The target is chloroplastic translation initiation factor IF-1 from flowering plants (Magnoliopsida).

Target sequence: MKEQKWIHEGLITESLPNGMFRVRLDNENMILGYVSGRIRRSFIRILPGDRVKIEVSRYDSTKGRIIYRIRNKDSNN

Starting nanobody, numbered sequentially along the chain: EVQLVESGGGTVQPGGSLRLSCEVSGTTVSRAASGWDRQAPGKQRELVATIFRDGDIFYADSVKGRFAISRDKDKNTVYLEMNNLKPEDTAVYYCDVLYFSRSSGRRKFSWGQGTQVTVSS

The predicted pose of the binder on its target:
């Protein structure tokens, strides 16, 4: 039914002001990402080099909402 | 490939207006996300405005209400109207596009060479 097909992982390549970022998805496509209100309210700082989960717009694949900062842990590199 | 040619920069007094233009070739602006970045000396590049493929528009808080981004599909051109300019708007302004590159098979960004905007009394 509704799956995570619109949720991608990617790397923050450039931090822009006002909660905007250039993101390289794991499929090598670039996208313009913006932080969700939840991330903004939690004061999570996103920096170049961070990995994120981003919900790509179903109607415009050039934009997406950053919903989660992936913490580097014992998962994968 | 994709080429971006900016124009419309210059020197104006505070409170003045300028209109920047970016002629795009090699891709169609209606199928891309387009925007303007700026970089002042010694500062990080900042996104000023974006018009997404679906027509949604984003502005940086520092320019909201003073700047207006638009595009003309027939001329394949992106514009930035800048009103009530302030000394802190002084920067090199770069046009950017996020488009699908057929040669690389992926979506990527491209930038122009930039056009200088100087606001001085």
């Amino acid at each position: 039914m509704k799956e995570q097909k619109w949720i991608h992982e990617g790397l923050i390549t450039e931090s822009l002001p006002n909660g905007m970022f250039r993101v390289r998805l794991d499929n090598e496509n670039m996208i313009l990402g913006y932080v969700s209100g939840r991330i903004r309210r939690s004061f999570i700082r996103i920096l170049p080099g961070d990995r994120v989960k981003i919900e790509v717009s179903r109607y415009d694949s050039t934009k997406g909402r950053i919903i989660y900062r992936i913490r580097n842990k014992d998962s994968n590199n | 490939e994709v080429q971006l040619v900016e124009s419309g920069g210059g020197t104006v007094q505070p409170g003045g207006s300028l209109r920047l233009s970016c002629e795009v070739s090699g891709t169609t602006v209606s199928r891309a996300a387009s925007g303007w970045d700026r970089q002042a000396p010694g500062k990080q590049r900042e996104l000023v405005a974006t018009i997404f493929r679906d027509g949604d528009i984003f502005y940086a808080d520092s320019v909201k209400g003073r700047f207006a981004i638009s595009r003309d599909k027939d001329k394949n051109t992106v514009y930035l109207e800048m009103n009530n300019l302030k000394p802190e708007d002084t920067a090199v302004y770069y046009c950017d596009v996020l488009y699908f590159s057929r040669s690389s098979g992926r979506r990527k960004f491209s930038w122009g060479q930039g056009t200088q905007v100087t606001v001085s009394s």

Every structure and binding outcome here comes from computation, not measurement.

The first variant, Phe52Tyr in the binder's CDR2, is predicted to impair binding severely. Phe52 rests against the target's Leu32 and Lys63, whereas the tyrosine version cannot be placed reliably on the target. Tyrosine adds only a hydroxyl, so the tip of the ring may lack room or a partner for a polar group.

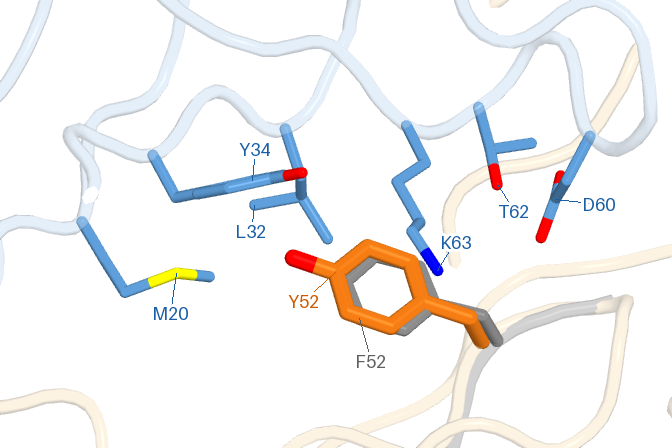
Phe52Tyr near target Leu32, Thr62 and Lys63, with the old side chain in gray, the new one in orange and target residues in blue. These views use one predicted model apiece and draw its polar contacts as dashes; the text follows the consensus of the predictions, so the two can differ.

With Asp54Leu, also in CDR2, predicted binding is reduced. Asp54 forms a salt bridge with target Lys63 and a backbone hydrogen bond to target Asp60, despite sharing that residue's negative charge. Leucine lies against target Tyr59 and Asp60 but makes neither bond. In this setting, the losses seem to outweigh both the relief of repulsion and a new hydrogen bond from binder Arg53 to the target's Tyr59 backbone.

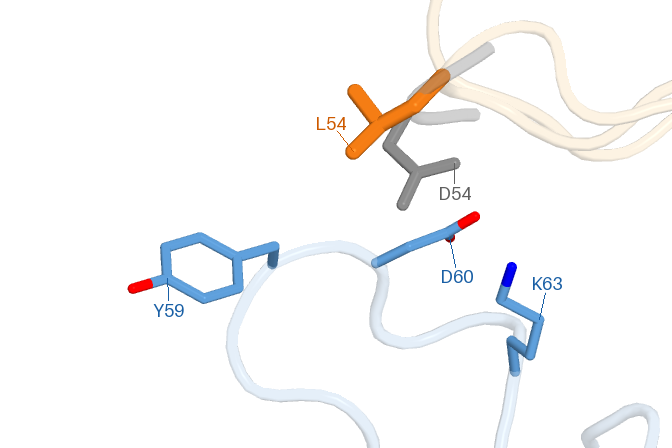
Asp54Leu beside target Tyr59, Asp60 and Lys63.

Phe52Leu greatly reduces predicted binding. The ring's contacts with target Leu32 and Lys63 give way to an uncertain binding arrangement. Leucine is hydrophobic but smaller and not flat, which suggests that hydrophobicity alone is not enough here.

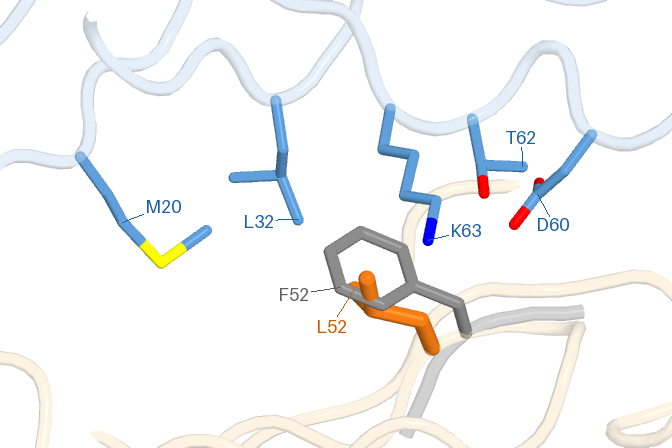
Phe52Leu with target Met20, Leu32, Thr62 and Lys63.

Pairing Phe52His with Arg106Tyr in CDR3 is predicted to impair binding badly. A smaller, polar ring replaces the one against target Leu32 and Lys63, and the charge that paired with target Glu28 disappears. No dependable complex emerges, and either mutation could be responsible.

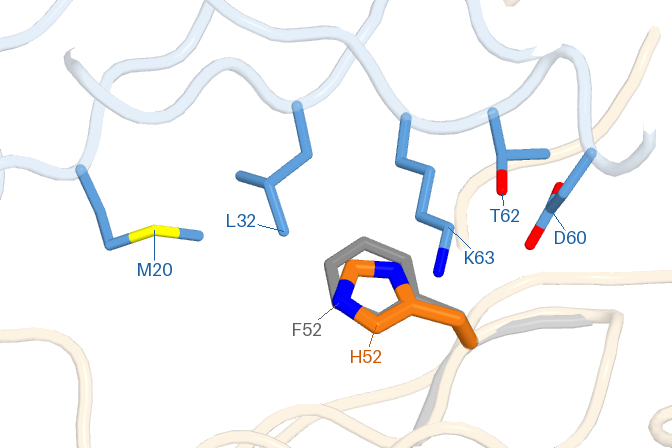
Phe52His laid onto the earlier design's pose, near target Leu32, Thr62 and Lys63.

Predicted binding falls sharply with Leu98Thr in CDR3. Leu98 nestles against target Met30, Ile31 and Thr62, and with threonine the binder has no well-defined position. The shorter, more polar side chain probably cannot cover this largely hydrophobic patch.

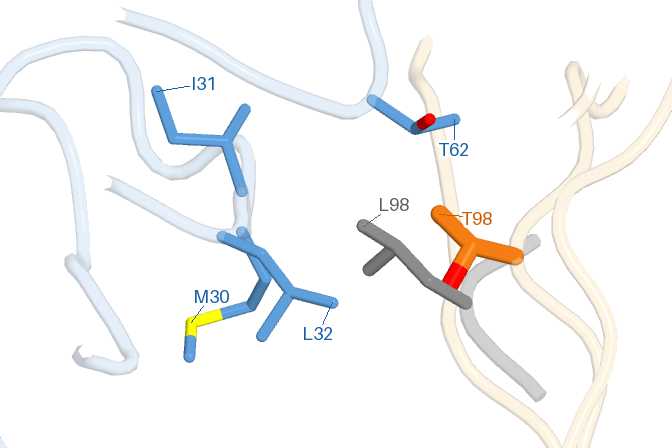
Leu98Thr among target Met30, Ile31, Leu32 and Thr62.

Arg106His and Phe109Trp, both in CDR3, are together predicted to improve binding. His106 trades the salt bridge with target Glu28 for a hydrogen bond to that residue's backbone, and it also touches target Asn29. Trp109 keeps the phenylalanine's contacts with target Arg22, Met30 and Leu32 and adds Ile31, although binder Leu47 loses touch with target Met20. The larger ring may cover the target's strand more fully, but the two effects cannot be separated. Both mutations are carried forward in the best design so far.

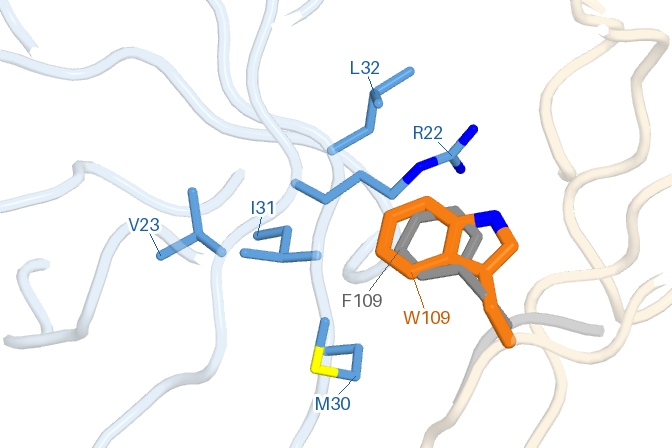
Phe109Trp with target Arg22, Met30, Ile31 and Leu32.

Adding Arg53Asn in CDR2 and Leu98Gln to that design greatly reduces predicted binding. Arg53 has a backbone hydrogen bond to target Asp60, Leu98 covers target Met30, Ile31 and Thr62, and the model is too uncertain to show what their replacements do. A polar residue at 98 is a plausible cause, as with threonine, though Arg53Asn may contribute.

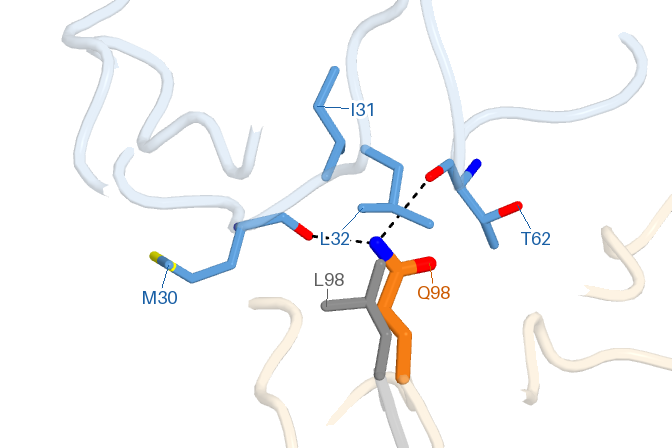
Leu98Gln near target Met30, Ile31, Leu32 and Thr62.

Asp54Asn is predicted to impair binding. Asparagine preserves the packing and backbone hydrogen bond with target Asp60, but it cannot form the salt bridge to target Lys63. Binder Arg53 also loses its backbone hydrogen bond to Asp60, and either loss might matter in this design.

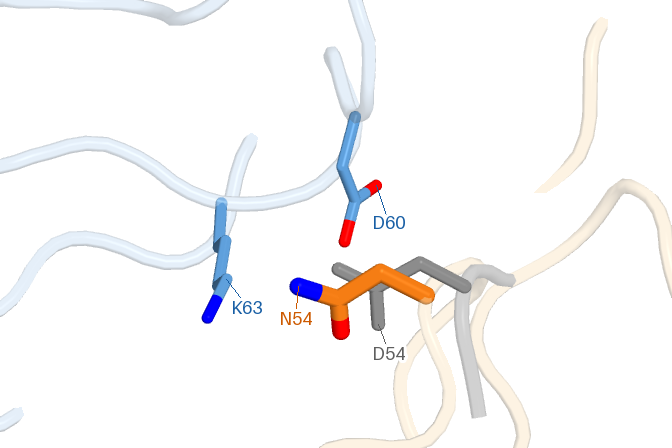
Asp54Asn beside target Asp60 and Lys63.

Asp96Glu in CDR3 leaves predicted binding essentially unchanged. In the best design so far, Asp96 only grazes target Arg22. The longer glutamate reaches it to form a salt bridge, and binder Asp61 gains contact with target Asn18. These contacts do not explain the lack of benefit, and Asp96 stays.

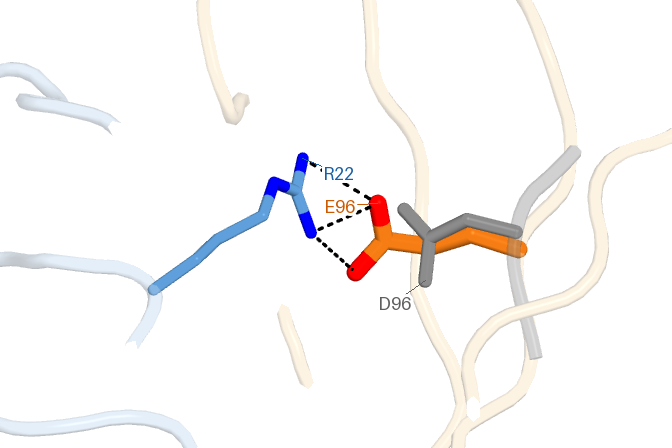
Asp96Glu with target Arg22.

When Asp54Glu is combined with Arg107Glu in CDR3, predicted binding is greatly reduced. Glu54 scarcely reaches target Tyr59 and Asp60 and makes no salt bridge to Lys63. Glu107 keeps the main-chain pairing with target Met30 and a hydrogen bond to Ser61, but loses arginine's additional bonds to their backbones and its contact with Thr62. Binder Arg53 and Asp61 lose hydrogen bonds too. The damage is widespread and cannot be assigned to one mutation.

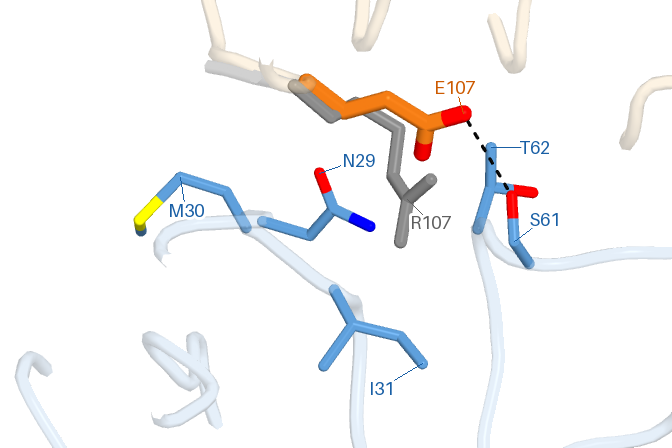
Arg107Glu among target Asn29, Met30, Ser61 and Thr62.

Thr50Leu in CDR2, again with Arg107Glu, is predicted to impair binding severely. Thr50 only brushes target Leu32, while Arg107 bonds to target Asn29, Met30 and Ser61. The variant yields no trustworthy complex. Suspicion falls on the charge reversal shared with the previous variant, although neither isolates it.

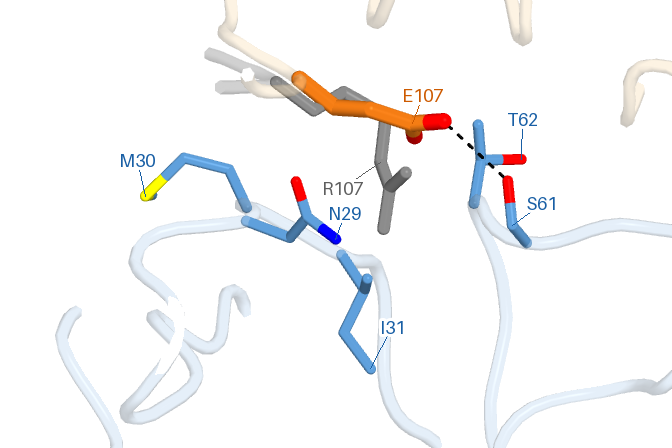
Arg107Glu with target Asn29, Met30, Ile31, Ser61 and Thr62.

The reversion His106Arg, together with Arg107Trp, reduces predicted binding. Arg106 regains its salt bridge with target Glu28 but gives up histidine's backbone hydrogen bond and its contact with target Asn29. Trp107 retains the packing and main-chain bonds, yet loses arginine's other hydrogen bonds to target Met30 and Ser61. Binder Asp54 also loses its backbone bond to target Asp60. Bulk may be a poor substitute for arginine's hydrogen-bond donors, though the reversion could share the blame.

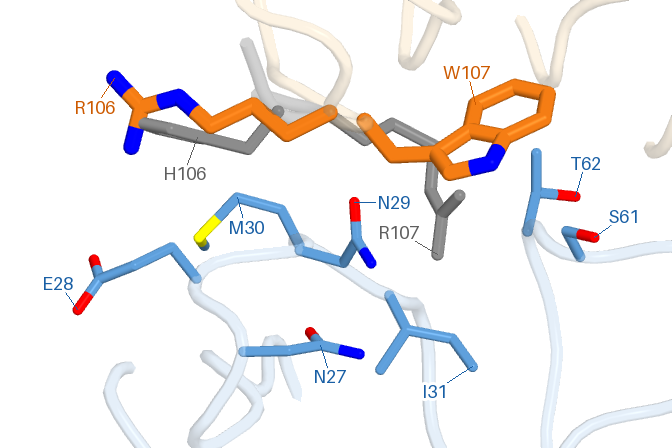
Arg107Trp and His106Arg near target Glu28, Asn29, Met30 and Ser61.

Phe52Tyr with Asp96Ser brings a large reduction in predicted binding. Phe52 sits against target Leu32 and Lys63, Asp96 hardly meets target Arg22, and the new residues cannot be located with confidence. Tyrosine alone was enough to unsettle the starting design, so it is the likelier cause.

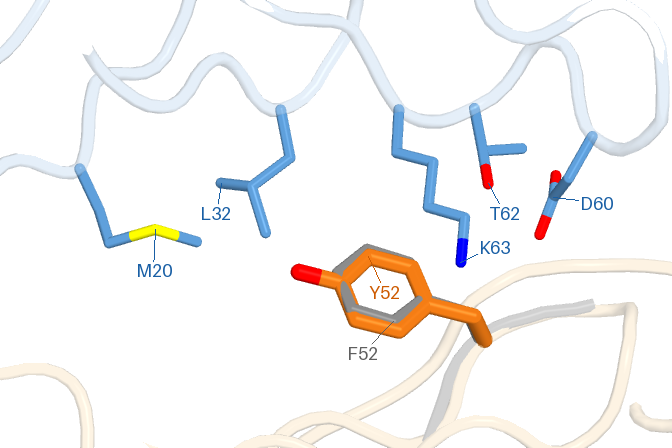
Phe52Tyr laid onto the earlier design's pose, with target Met20, Leu32 and Lys63.

Phe52Ile plus Asp96Arg is predicted to impair binding heavily, and no clear binding mode remains. Isoleucine removes the aromatic ring beside target Leu32 and Lys63, while arginine could bring a positive charge close to target Arg22. Poor packing, repulsion or both may be at work.

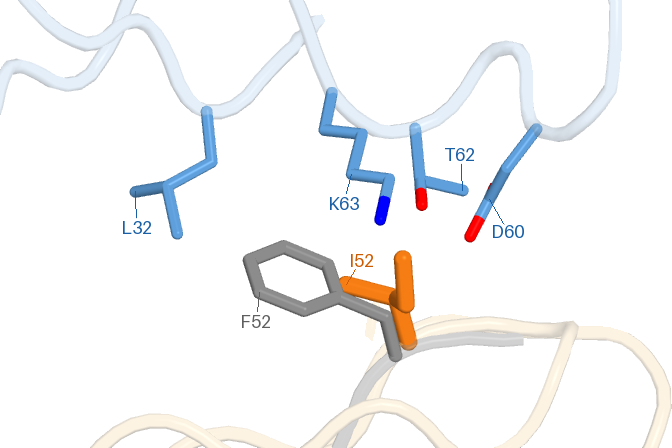
Phe52Ile laid onto the earlier design's pose, near target Leu32, Thr62 and Lys63.

With Phe52Trp, predicted binding is improved. Tryptophan keeps the contacts with target Leu32 and Lys63, extends to Met20 and Thr62, and forms a hydrogen bond to the Thr62 backbone. Nearby, binder Thr50 settles against target Leu32, and binder Arg53 gains packing and a salt bridge with target Asp60. The site appears to suit a broad aromatic surface, with the indole NH finding a partner that tyrosine's differently placed hydroxyl may miss. Trp52 joins the best design so far.

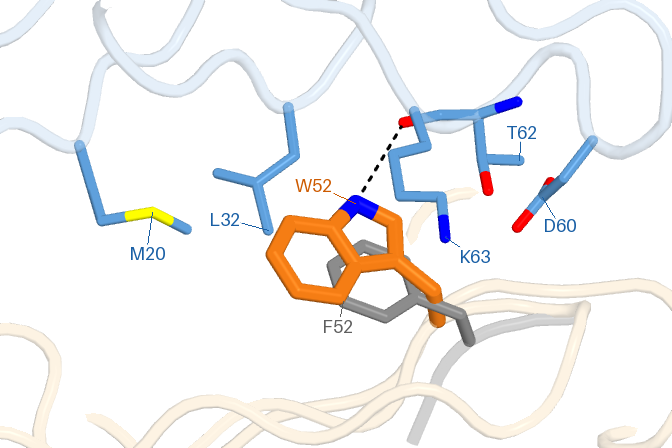
Phe52Trp among target Met20, Leu32, Asp60, Thr62 and Lys63.

Ser30Arg in CDR1 and Asp54Glu are jointly predicted to improve binding. Neither serine nor arginine at binder position 30 makes a lasting target contact. Glu54 keeps the backbone hydrogen bond to target Asp60 and adds contact with Tyr59, shedding both the close approach of like charges and the Lys63 salt bridge. Binder Trp52 gains a hydrogen bond to the target's Leu32 backbone, and binder Arg53 gains a backbone hydrogen bond to target Thr62. The salt bridge is therefore dispensable here, perhaps because the surrounding loop fits better. Neither mutation can take sole credit, and both are carried forward.

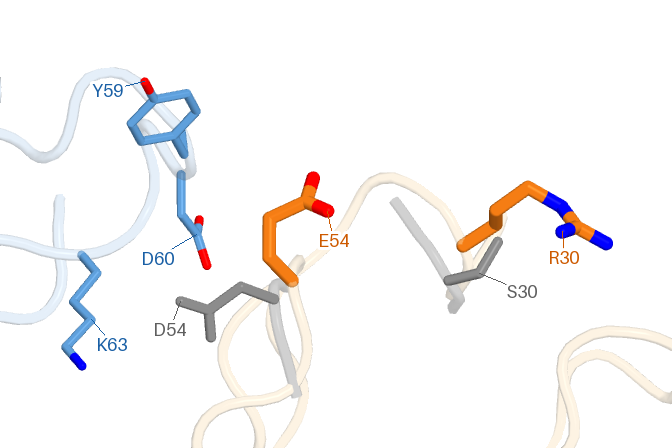
Asp54Glu and Ser30Arg, with target Tyr59, Asp60 and Lys63.

Leu98Ile with Arg107Leu greatly reduces predicted binding. Isoleucine still touches target Ile31 and Thr62 but misses Met30. Leu107 keeps the main-chain bonds but cannot supply arginine's other hydrogen bonds to target Met30 and Ser61. Binder Trp52 and Arg53 also lose hydrogen bonds, though binder Leu47 regains target Met20. Altered branching at 98 and missing donors at 107 may both contribute.

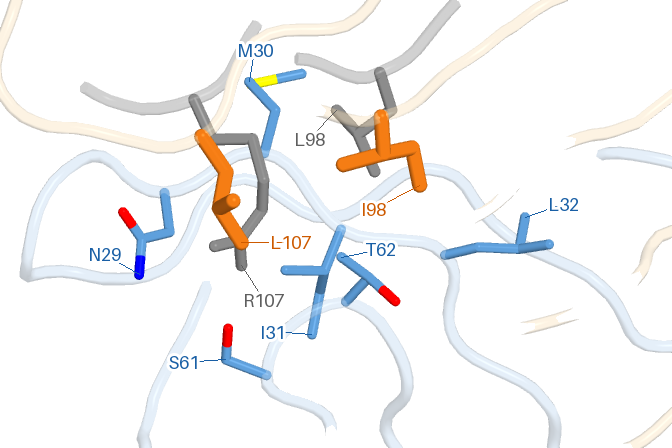
Arg107Leu and Leu98Ile near target Asn29, Met30, Ile31, Ser61 and Thr62.

The best design overall carries Ser30Arg, Phe52Trp, Asp54Glu, Arg106His and Phe109Trp. Its predicted binding is greatly improved over the start, and its interface is modelled with confidence.

Final sequence: EVQLVESGGGTVQPGGSLRLSCEVSGTTVRRAASGWDRQAPGKQRELVATIWREGDIFYADSVKGRFAISRDKDKNTVYLEMNNLKPEDTAVYYCDVLYFSRSSGHRKWSWGQGTQVTVSS

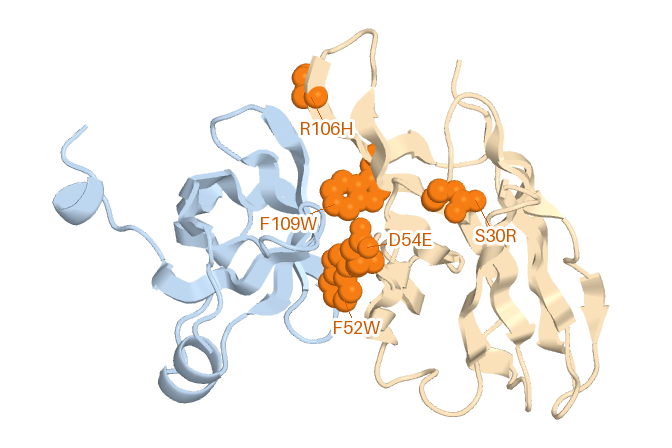
The final complex, with the target in pale blue, the binder in pale orange and side chains that differ from the start as orange spheres.

Against this target, the predictions favor a binder that covers the hydrophobic strand from Met30 to Leu32 and forms hydrogen bonds with the loop from Asp60 to Thr62. Binder position 52 does both best as tryptophan. Position 98 favors leucine, whose shape reaches target Met30. Position 107 appears to favor arginine, which links strand and loop through hydrogen bonds, although every replacement there came with another mutation.

His106 with Trp109, and Arg30 with Glu54, are supported only as pairs, while aspartate and glutamate serve about equally at 96. Binder Asp37 and Asp56 form modelled salt bridges with target Arg22 and Lys63, respectively, but their importance is untested.

The predictions argue against tyrosine or smaller side chains at 52, polar or beta-branched ones at 98, leucine or asparagine at 54, and probably any loss of arginine's hydrogen-bond donors at 107. On the whole, they favor close-fitting hydrophobic side chains and hydrogen bonds to the target's backbone over simply adding salt bridges.